# Shaping a nanobody interface on a diguanylate cyclase

The target is a diguanylate cyclase from Gammaproteobacteria, a type of enzyme that makes the signalling molecule cyclic di-GMP. The site is a largely hydrophobic surface formed by strands and a helix, bordered by loops.

Target sequence: MANKESHPLSLAVIDLDHFKQVNDNYGHPAGDLVLQRVVALCQRHIAQVGTLCRWGGEEFVVLLPHMTQQEAYQRMESIRAEIAMHASQPQVTVSIGVVQYQQNESLLHLFNRADQAMYTAKSEGRNKVVGL

Starting nanobody: QVQLVESGGGLVQAGGSLRLSCAASGFTSEIIIMHWYRQAPGKEREWVAAILVVGSSTHYADSVKGRFTISRDNAKNTVYLQMNSLKPEDTAVYYCNVVAISPGIDIYEYWGQGTQVTVSS

Folding the sequences together gives this model.
């Protein structure tokens, strides 16, 4: 558990935009390849600095120890941009929520804030990173 | 020494049930997420289910929703996978995975050795 005097800790939630449409239009094997591509891209950006965890069928959590909100945001924006600009079909984008651990915050509250930030990204047009 | 020990696998007829356990011991770090993964012969490891330890939020792969239930017992640091309505395509080695965080905010990932589940038709 991060504490008051300890190092920063940031968390991101990543969700693929319109992933159901990818499966519906191209079939599940194509959707699986898209997921594999997104995972590989995420891993290249974070393997030395954090941990990528599967959270759902199209949802991922990134744990970023020793990163401030600003550092985590910039890293997630790099991931978002690379995914959005990838030439492979089917093309996908991601919506990302990024938060930094706050003093006296529970881990549950931290995860919920990241989830809320990600849903804000979706409601504001998708294909974006929202920091709270 | 951190250990993850899976148990409860075995041979079962299609339509049957099994309950897997993963006992976690030796942790000095706080466990934050527990997963089940599976790997069938000749295939890549596939995510099955996750539980957030603090809030007990649960998530499932589409292929197992409605049939599998992940749960945990905090007092014993044990995660379970209740598998109902088993199908031959559920045949795999099932792995427990734990993500933990230390007081110094280092993140650790641990894997169990796996338990075989075989579903006969």
């Amino acid at each position: 558990m991060a504490n008051k005097e300890s190092h920063p800790l940031s968390l991101a939630v990543i969700d693929l935009d319109h992933f159901k449409q990818v499966n519906d239009n191209y079939g599940h094997p194509a959707g699986d390849l898209v997921l594999q591509r997104v995972v590989a891209l995420c891993q290249r950006h974070i393997a030395q600095v954090g941990t990528l965890c599967r959270w759902g069928g199209e949802e991922f959590v990134v744990l970023l120890p020793h990163m401030t909100q600003q550092e985590a945001y910039q890293r997630m924006e790099s991931i978002r941009a690379e995914i959005a600009m990838h030439a492979s079909q089917p093309q996908v984008t991601v919506s990302i929520g990024v938060v930094q651990y706050q003093q006296n915050e529970s881990l549950l509250h931290l995860f919920n804030r990241a989830d809320q930030a990600m849903y804000t990204a979706k409601s504001e047009g998708r294909n974006k990173v929202v920091g709270l | 020494q951190v250990q993850l020990v899976e148990s409860g696998g075995g041979l079962v007829q299609a339509g049957g049930s099994l309950r897997l356990s993963c006992a976690a011991s030796g942790f000095t770090s706080e466990i934050i997420i527990m997963h089940w993964y599976r790997q069938a012969p000749g295939k890549e490891r596939e995510w099955v289910a996750a539980i957030l330890v603090v809030g007990s939020s649960t998530h499932y792969a589409d292929s197992v929703k409605g049939r599998f239930t992940i749960s945990r017992d905090n007092a014993k640091n044990t995660v379970y996978l209740q598998m109902n309505s088993l199908k031959p395509e559920d045949t795999a080695v099932y792995y427990c995975n734990v993500v933990a965080i230390s007081p110094g905010i280092d993140i650790y990932e641990y894997w169990g050795q796996g338990t075989q589940v075989t579903v006969s038709s």

Every structure and binding effect described here is predicted by computation, not measured. Residues are numbered sequentially along each chain, not by an antibody scheme, and all mutations are in the nanobody.

At the start, nanobody I33, W47, L52 and H59 surround target W55, while nanobody H35 hydrogen-bonds to the backbone of target R54. Nanobody I32 and V54 reach the helix at target L107, and CDR3 extends across the strands toward the target's N-terminus. Each mutant is built on and compared with the working design, the best sequence so far.

## CDR2 and the tryptophan loop

A50L ranks lower than the starting design. The alanine only grazes target R54, and with leucine the complex has no reliable pose. There may be too little room beside this loop for a larger side chain.

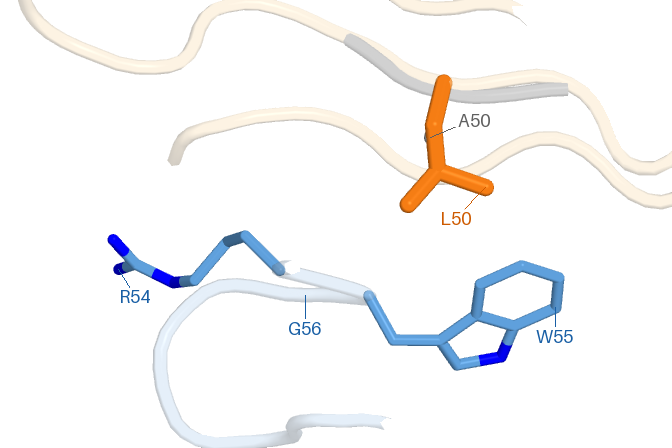
A50L laid onto the earlier pose near target R54, W55 and G56, with the old side chain gray, the new one orange and target residues blue. Here and below, any dashes link polar atoms that lie close in one sampled model; the text counts only contacts that most of the models share.

L52Y is predicted to weaken binding. The leucine rests against target W55 and F111, whereas the tyrosine mutant cannot be placed with confidence. A bulky ring with a polar tip probably fits poorly against these aromatics.

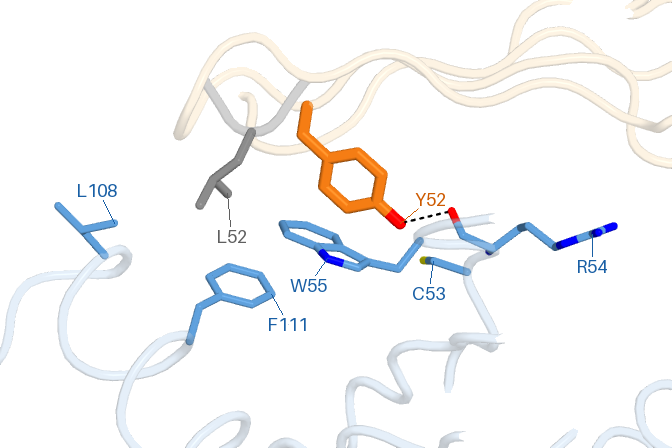
L52Y beside target W55, L108 and F111.

## CDR3 and the strands

With I101L/G104S, predicted binding is essentially unchanged. Residue 101 brushes target L9 before and after, adding a faint touch on target L107. Residue 104 stays marginally in reach of target H7 but leaves H66. Such light contacts seem to matter little, and neither mutation is kept.

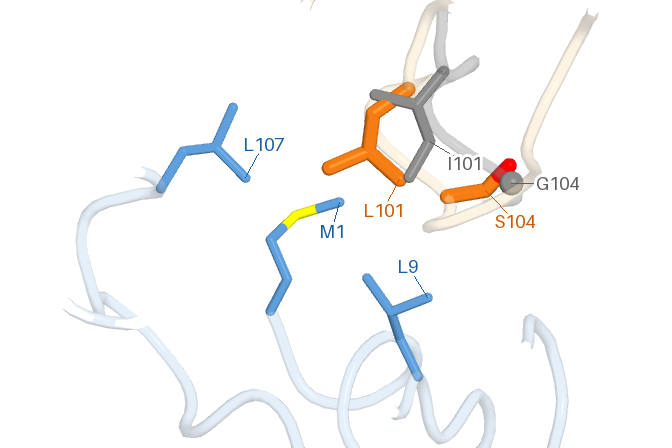
I101L/G104S with target M1, L9 and L107.

H35V/I107W ranks lower. Valine cannot reproduce the histidine's hydrogen bond to the target R54 backbone, and tryptophan replaces an isoleucine nestled against target T51, L63 and P65. No dependable pose emerges, and either mutation could be responsible.

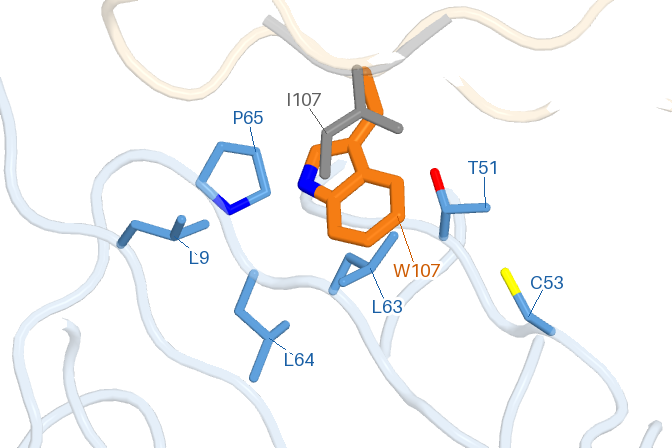
I107W from the double mutant, laid onto the earlier pose near target T51, L63 and P65.

I107W alone is predicted to diminish binding. The pose is again uncertain, so the tryptophan is harmful even with nanobody H35 intact. The patch at target T51, L63 and P65 seems better matched to isoleucine. The separate cost of H35V remains unknown.

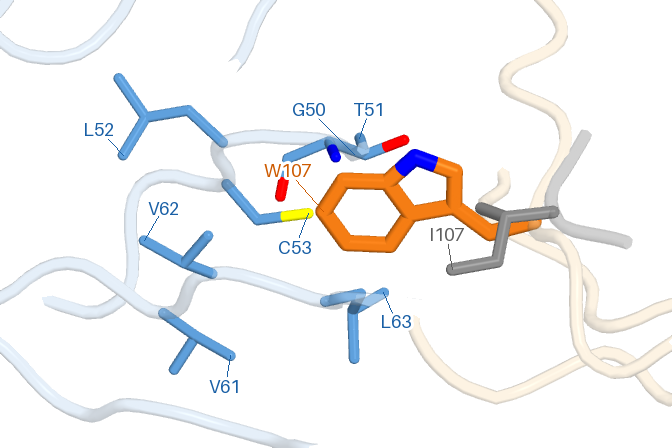
I107W laid onto the earlier pose near target T51, C53 and L63.

D106A reduces predicted binding. The aspartate makes only glancing contact with target H66, yet the alanine mutant has no convincing pose. That small contact does not explain the loss.

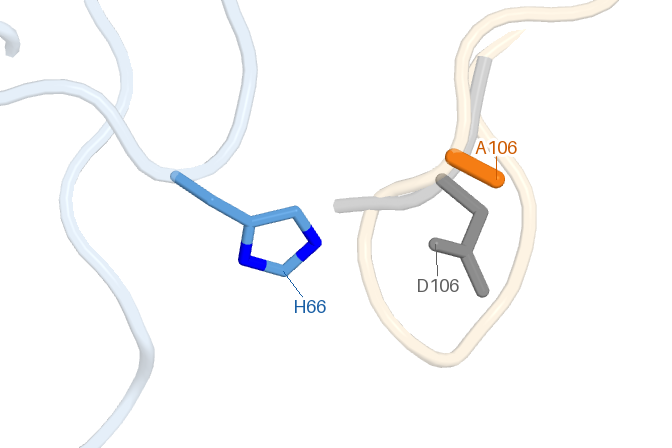
D106A laid onto the earlier pose beside target H66.

G55I/I107T ranks lower, leaving the starting sequence as the working design. The glycine just reaches target L108, the isoleucine covers target T51, L63 and P65, and the mutant's placement is unresolved. Added bulk may strain CDR2, or the smaller, more polar threonine may cover the strands poorly; the effects cannot be separated.

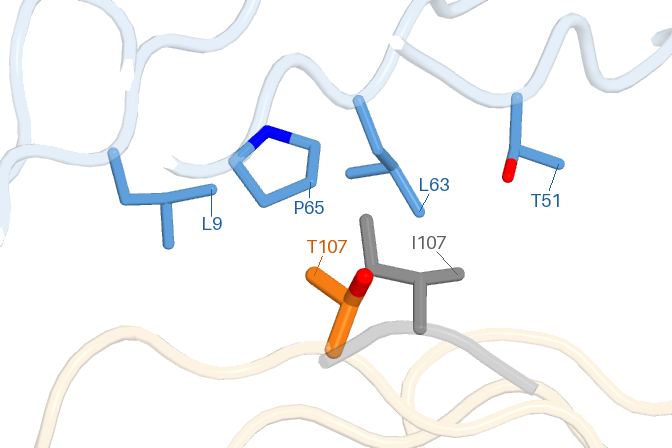
I107T with target L9, T51, L63 and P65.

## The aromatic patch and the helix

I33F/S57R is predicted to strengthen binding greatly and becomes the working design. Phenylalanine keeps the isoleucine's contacts with target C53 and W55 and extends to V61 and F111. Where serine had no consistent partner, arginine lies against target W55 and forms a salt bridge with target D115. Nanobody H59 also gains contact with target G56, and nanobody D106 now hydrogen-bonds to target H66. Fuller hydrophobic packing and charge pairing are both plausible causes, but neither mutation is tested alone.

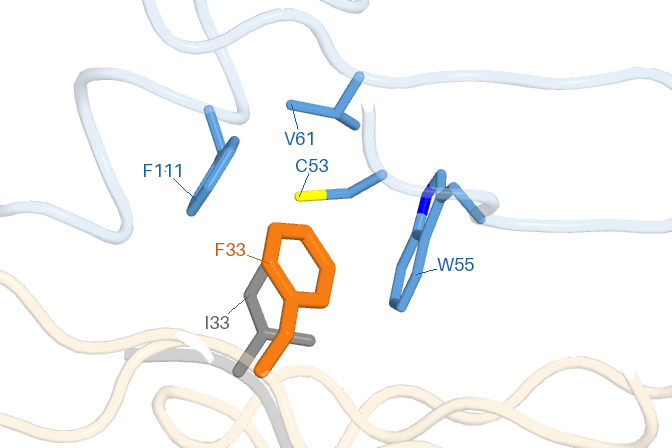
I33F among target C53, W55, V61 and F111.

## CDR3 and the N-terminal edge

I105N improves predicted binding and is carried forward. Isoleucine lies against target H7, P8, L9 and H66. Asparagine retains target L9, reaches Y101 and hydrogen-bonds to the H7 backbone. Satisfying that backbone group may help, even though nanobody W47 loses its contact with target W55.

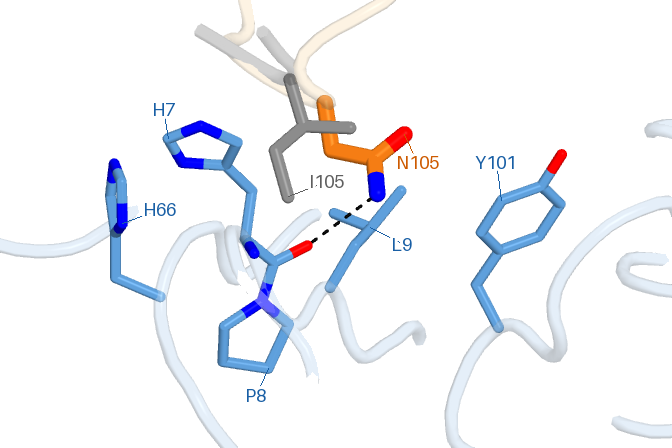
I105N with target H7, P8, L9, H66 and Y101.

N105W/D106T ranks about level with the working design and is set aside. Tryptophan preserves the asparagine's contacts, including the backbone hydrogen bond, and spreads onto target N3 and P65. Nanobody W47 regains target W55, but threonine gives up the aspartate's bond to target H66. Gains and losses may cancel.

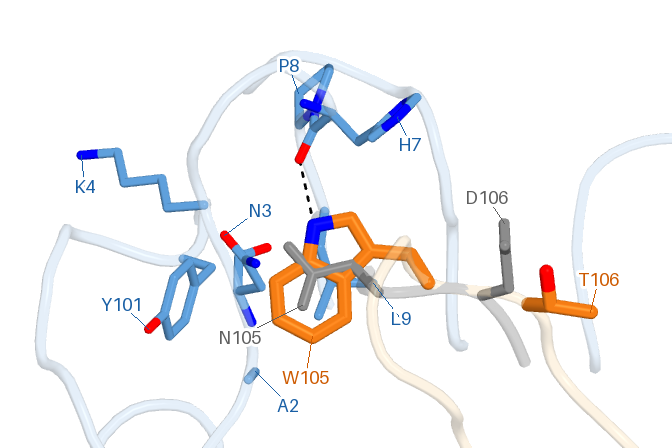
N105W/D106T near target N3, H7, L9 and Y101.

N105F leaves predicted binding much the same, so asparagine stays. The ring covers target H7, L9 and Y101 without the backbone hydrogen bond. Elsewhere, nanobody W47 recovers target W55 and nanobody R57 hydrogen-bonds to target N112. Aromatic packing and these adjustments can apparently substitute for the polar contact.

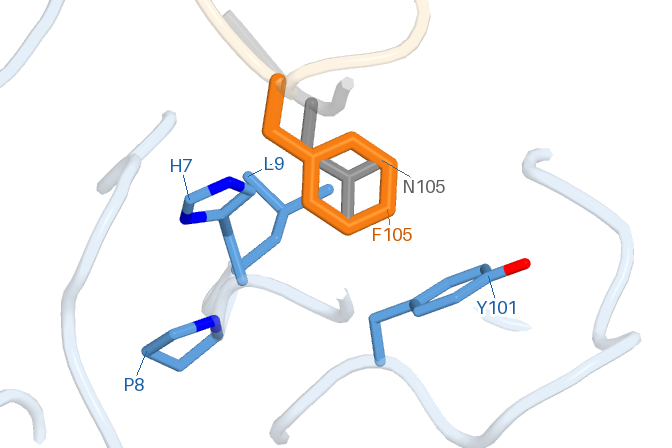
N105F beside target H7, P8, L9 and Y101.

E109Y sharply reduces predicted binding. Both glutamate and tyrosine merely skim target T51. Nanobody F33 loses contact with target C53, while nanobody H59 gains a hydrogen bond to target W55. This suggests a shift in the central packing, but hardly accounts for so large a drop.

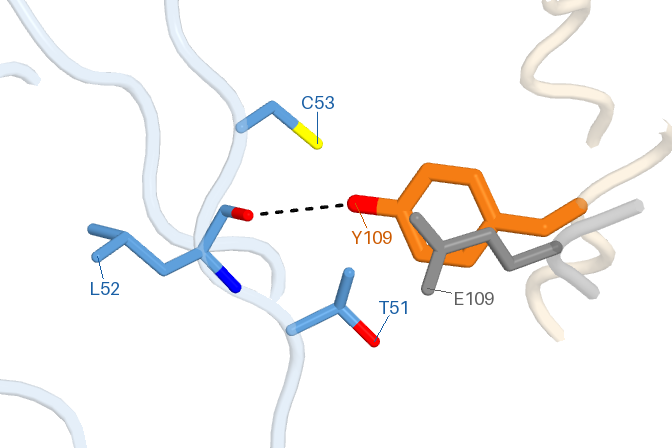
E109Y near target T51, L52 and C53.

E30T/G104T is predicted to boost binding, and both mutations join the working design. Residue 30 loosens its contact with target L107. Residue 104, previously just within reach of target H7, now forms a backbone-to-backbone hydrogen bond with it, and nanobody I101 gains target Y101. Threonine restricts a backbone more than glycine does and may steady CDR3, although E30T could also contribute.

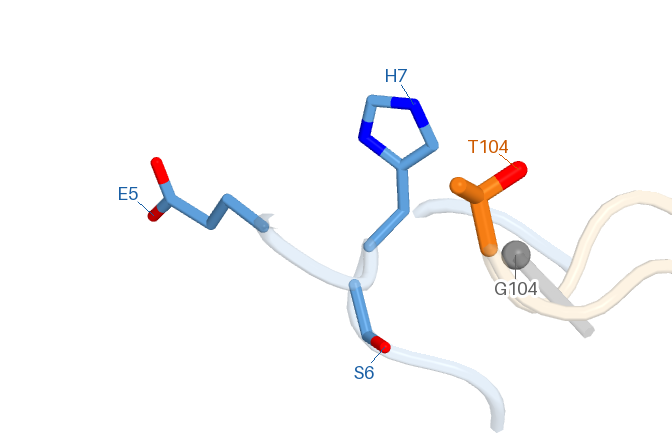
G104T alongside target E5, S6 and H7.

## Around the hydrophobic face

L52I/D106K ranks far lower. Isoleucine retains the leucine's contacts with target W55 and F111, but lysine loses the aspartate's bond to target H66. Nanobody I101 also leaves target Y101 and L107, and nanobody T104 loses its bond to target H7. A new hydrogen bond from nanobody H59 to target W55 does not compensate. The charge reversal may unsettle CDR3, though a cost from L52I cannot be excluded.

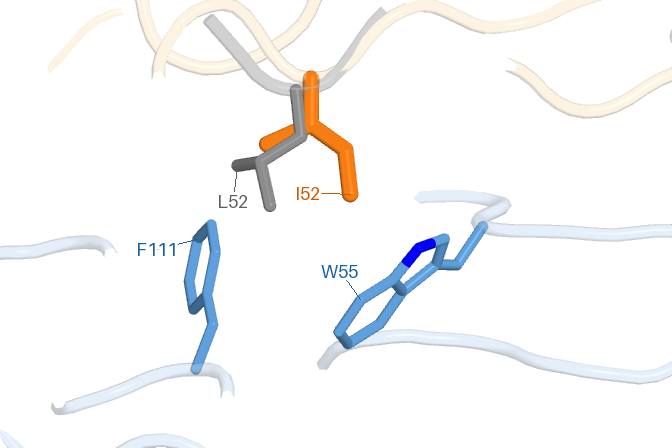
L52I against target W55 and F111.

Predicted binding is about unchanged by I51M/I101V, which is not adopted. Either side chain at 51 scarcely meets target W55. At 101, the shorter valine keeps target L107 but loses L9 and Y101, suggesting that those contacts are dispensable here.

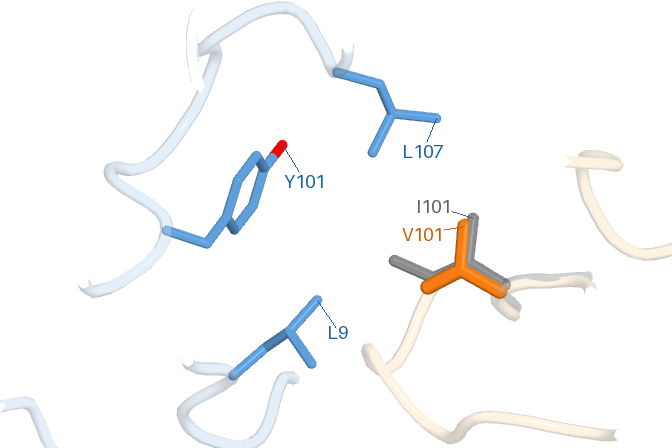
I101V with target L9, Y101 and L107.

I51L makes no appreciable difference to the ranking, and isoleucine is retained. Both residues only brush target W55, consistent with a position that contributes little directly to the interface.

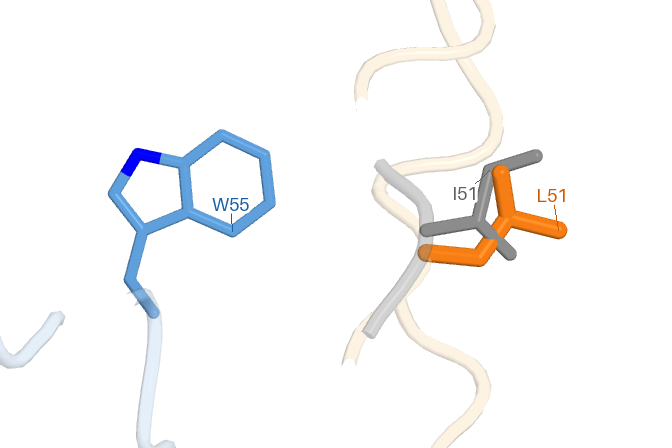
I51L near target W55.

I32L ranks higher and is kept. By this stage the isoleucine rests on target F111; leucine instead meets target L63. Nanobody T30 settles against target L107, while nanobody I101 loses target Y101. Because the two side chains are isomers, the gain probably reflects shape, with leucine branching farther from the backbone.

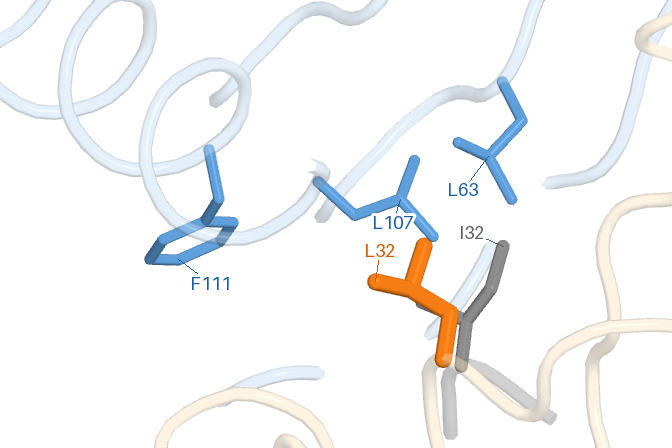
I32L among target L63, L107 and F111.

## The interface as a whole

The best design carries E30T/I32L/I33F/S57R/G104T/I105N. It ranks far above the start, and its interface is predicted with confidence.

Final nanobody: QVQLVESGGGLVQAGGSLRLSCAASGFTSTILFMHWYRQAPGKEREWVAAILVVGSRTHYADSVKGRFTISRDNAKNTVYLQMNSLKPEDTAVYYCNVVAISPTNDIYEYWGQGTQVTVSS

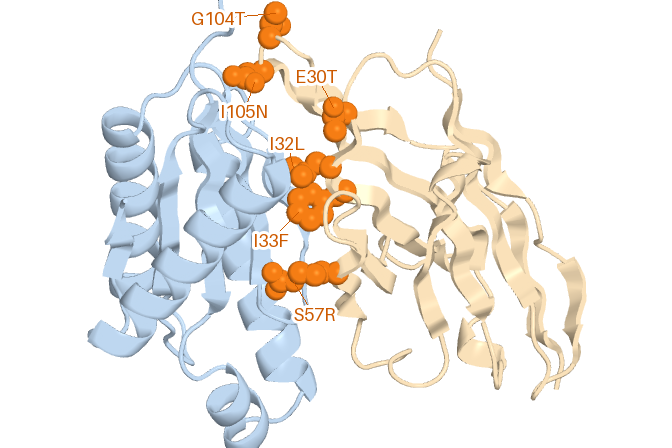
The final complex, with the target pale blue, the nanobody pale orange and side chains that differ from the start as orange spheres.

The predictions favor a closely fitted hydrophobic center. Nanobody F33, W47, A50, L52 and H59 enclose target W55, with F33 and L52 also meeting target F111. The largest predicted gain pairs an aromatic ring at nanobody position 33 with an arginine at 57 that reaches target D115. Aliphatic side chains cover the neighboring surface: nanobody L32 and I107 on target L63, nanobody V99 on target C53, and nanobody V54 and I101 on the helix.

The modelled interface also uses the target's backbone. Nanobody H35 bonds to it at target R54, and nanobody T104 and N105 do so at target H7. Nanobody position 105 accepts an aromatic ring about as well as asparagine, and positions 51 and 101 tolerate conservative hydrophobic changes.

The predictions disfavor leucine at nanobody position 50, large aromatics at 52 or 107, and tyrosine in place of E109. They also support keeping nanobody D106, whose replacement is tolerated only as threonine alongside N105W. Even a lightly contacting residue can be costly to change.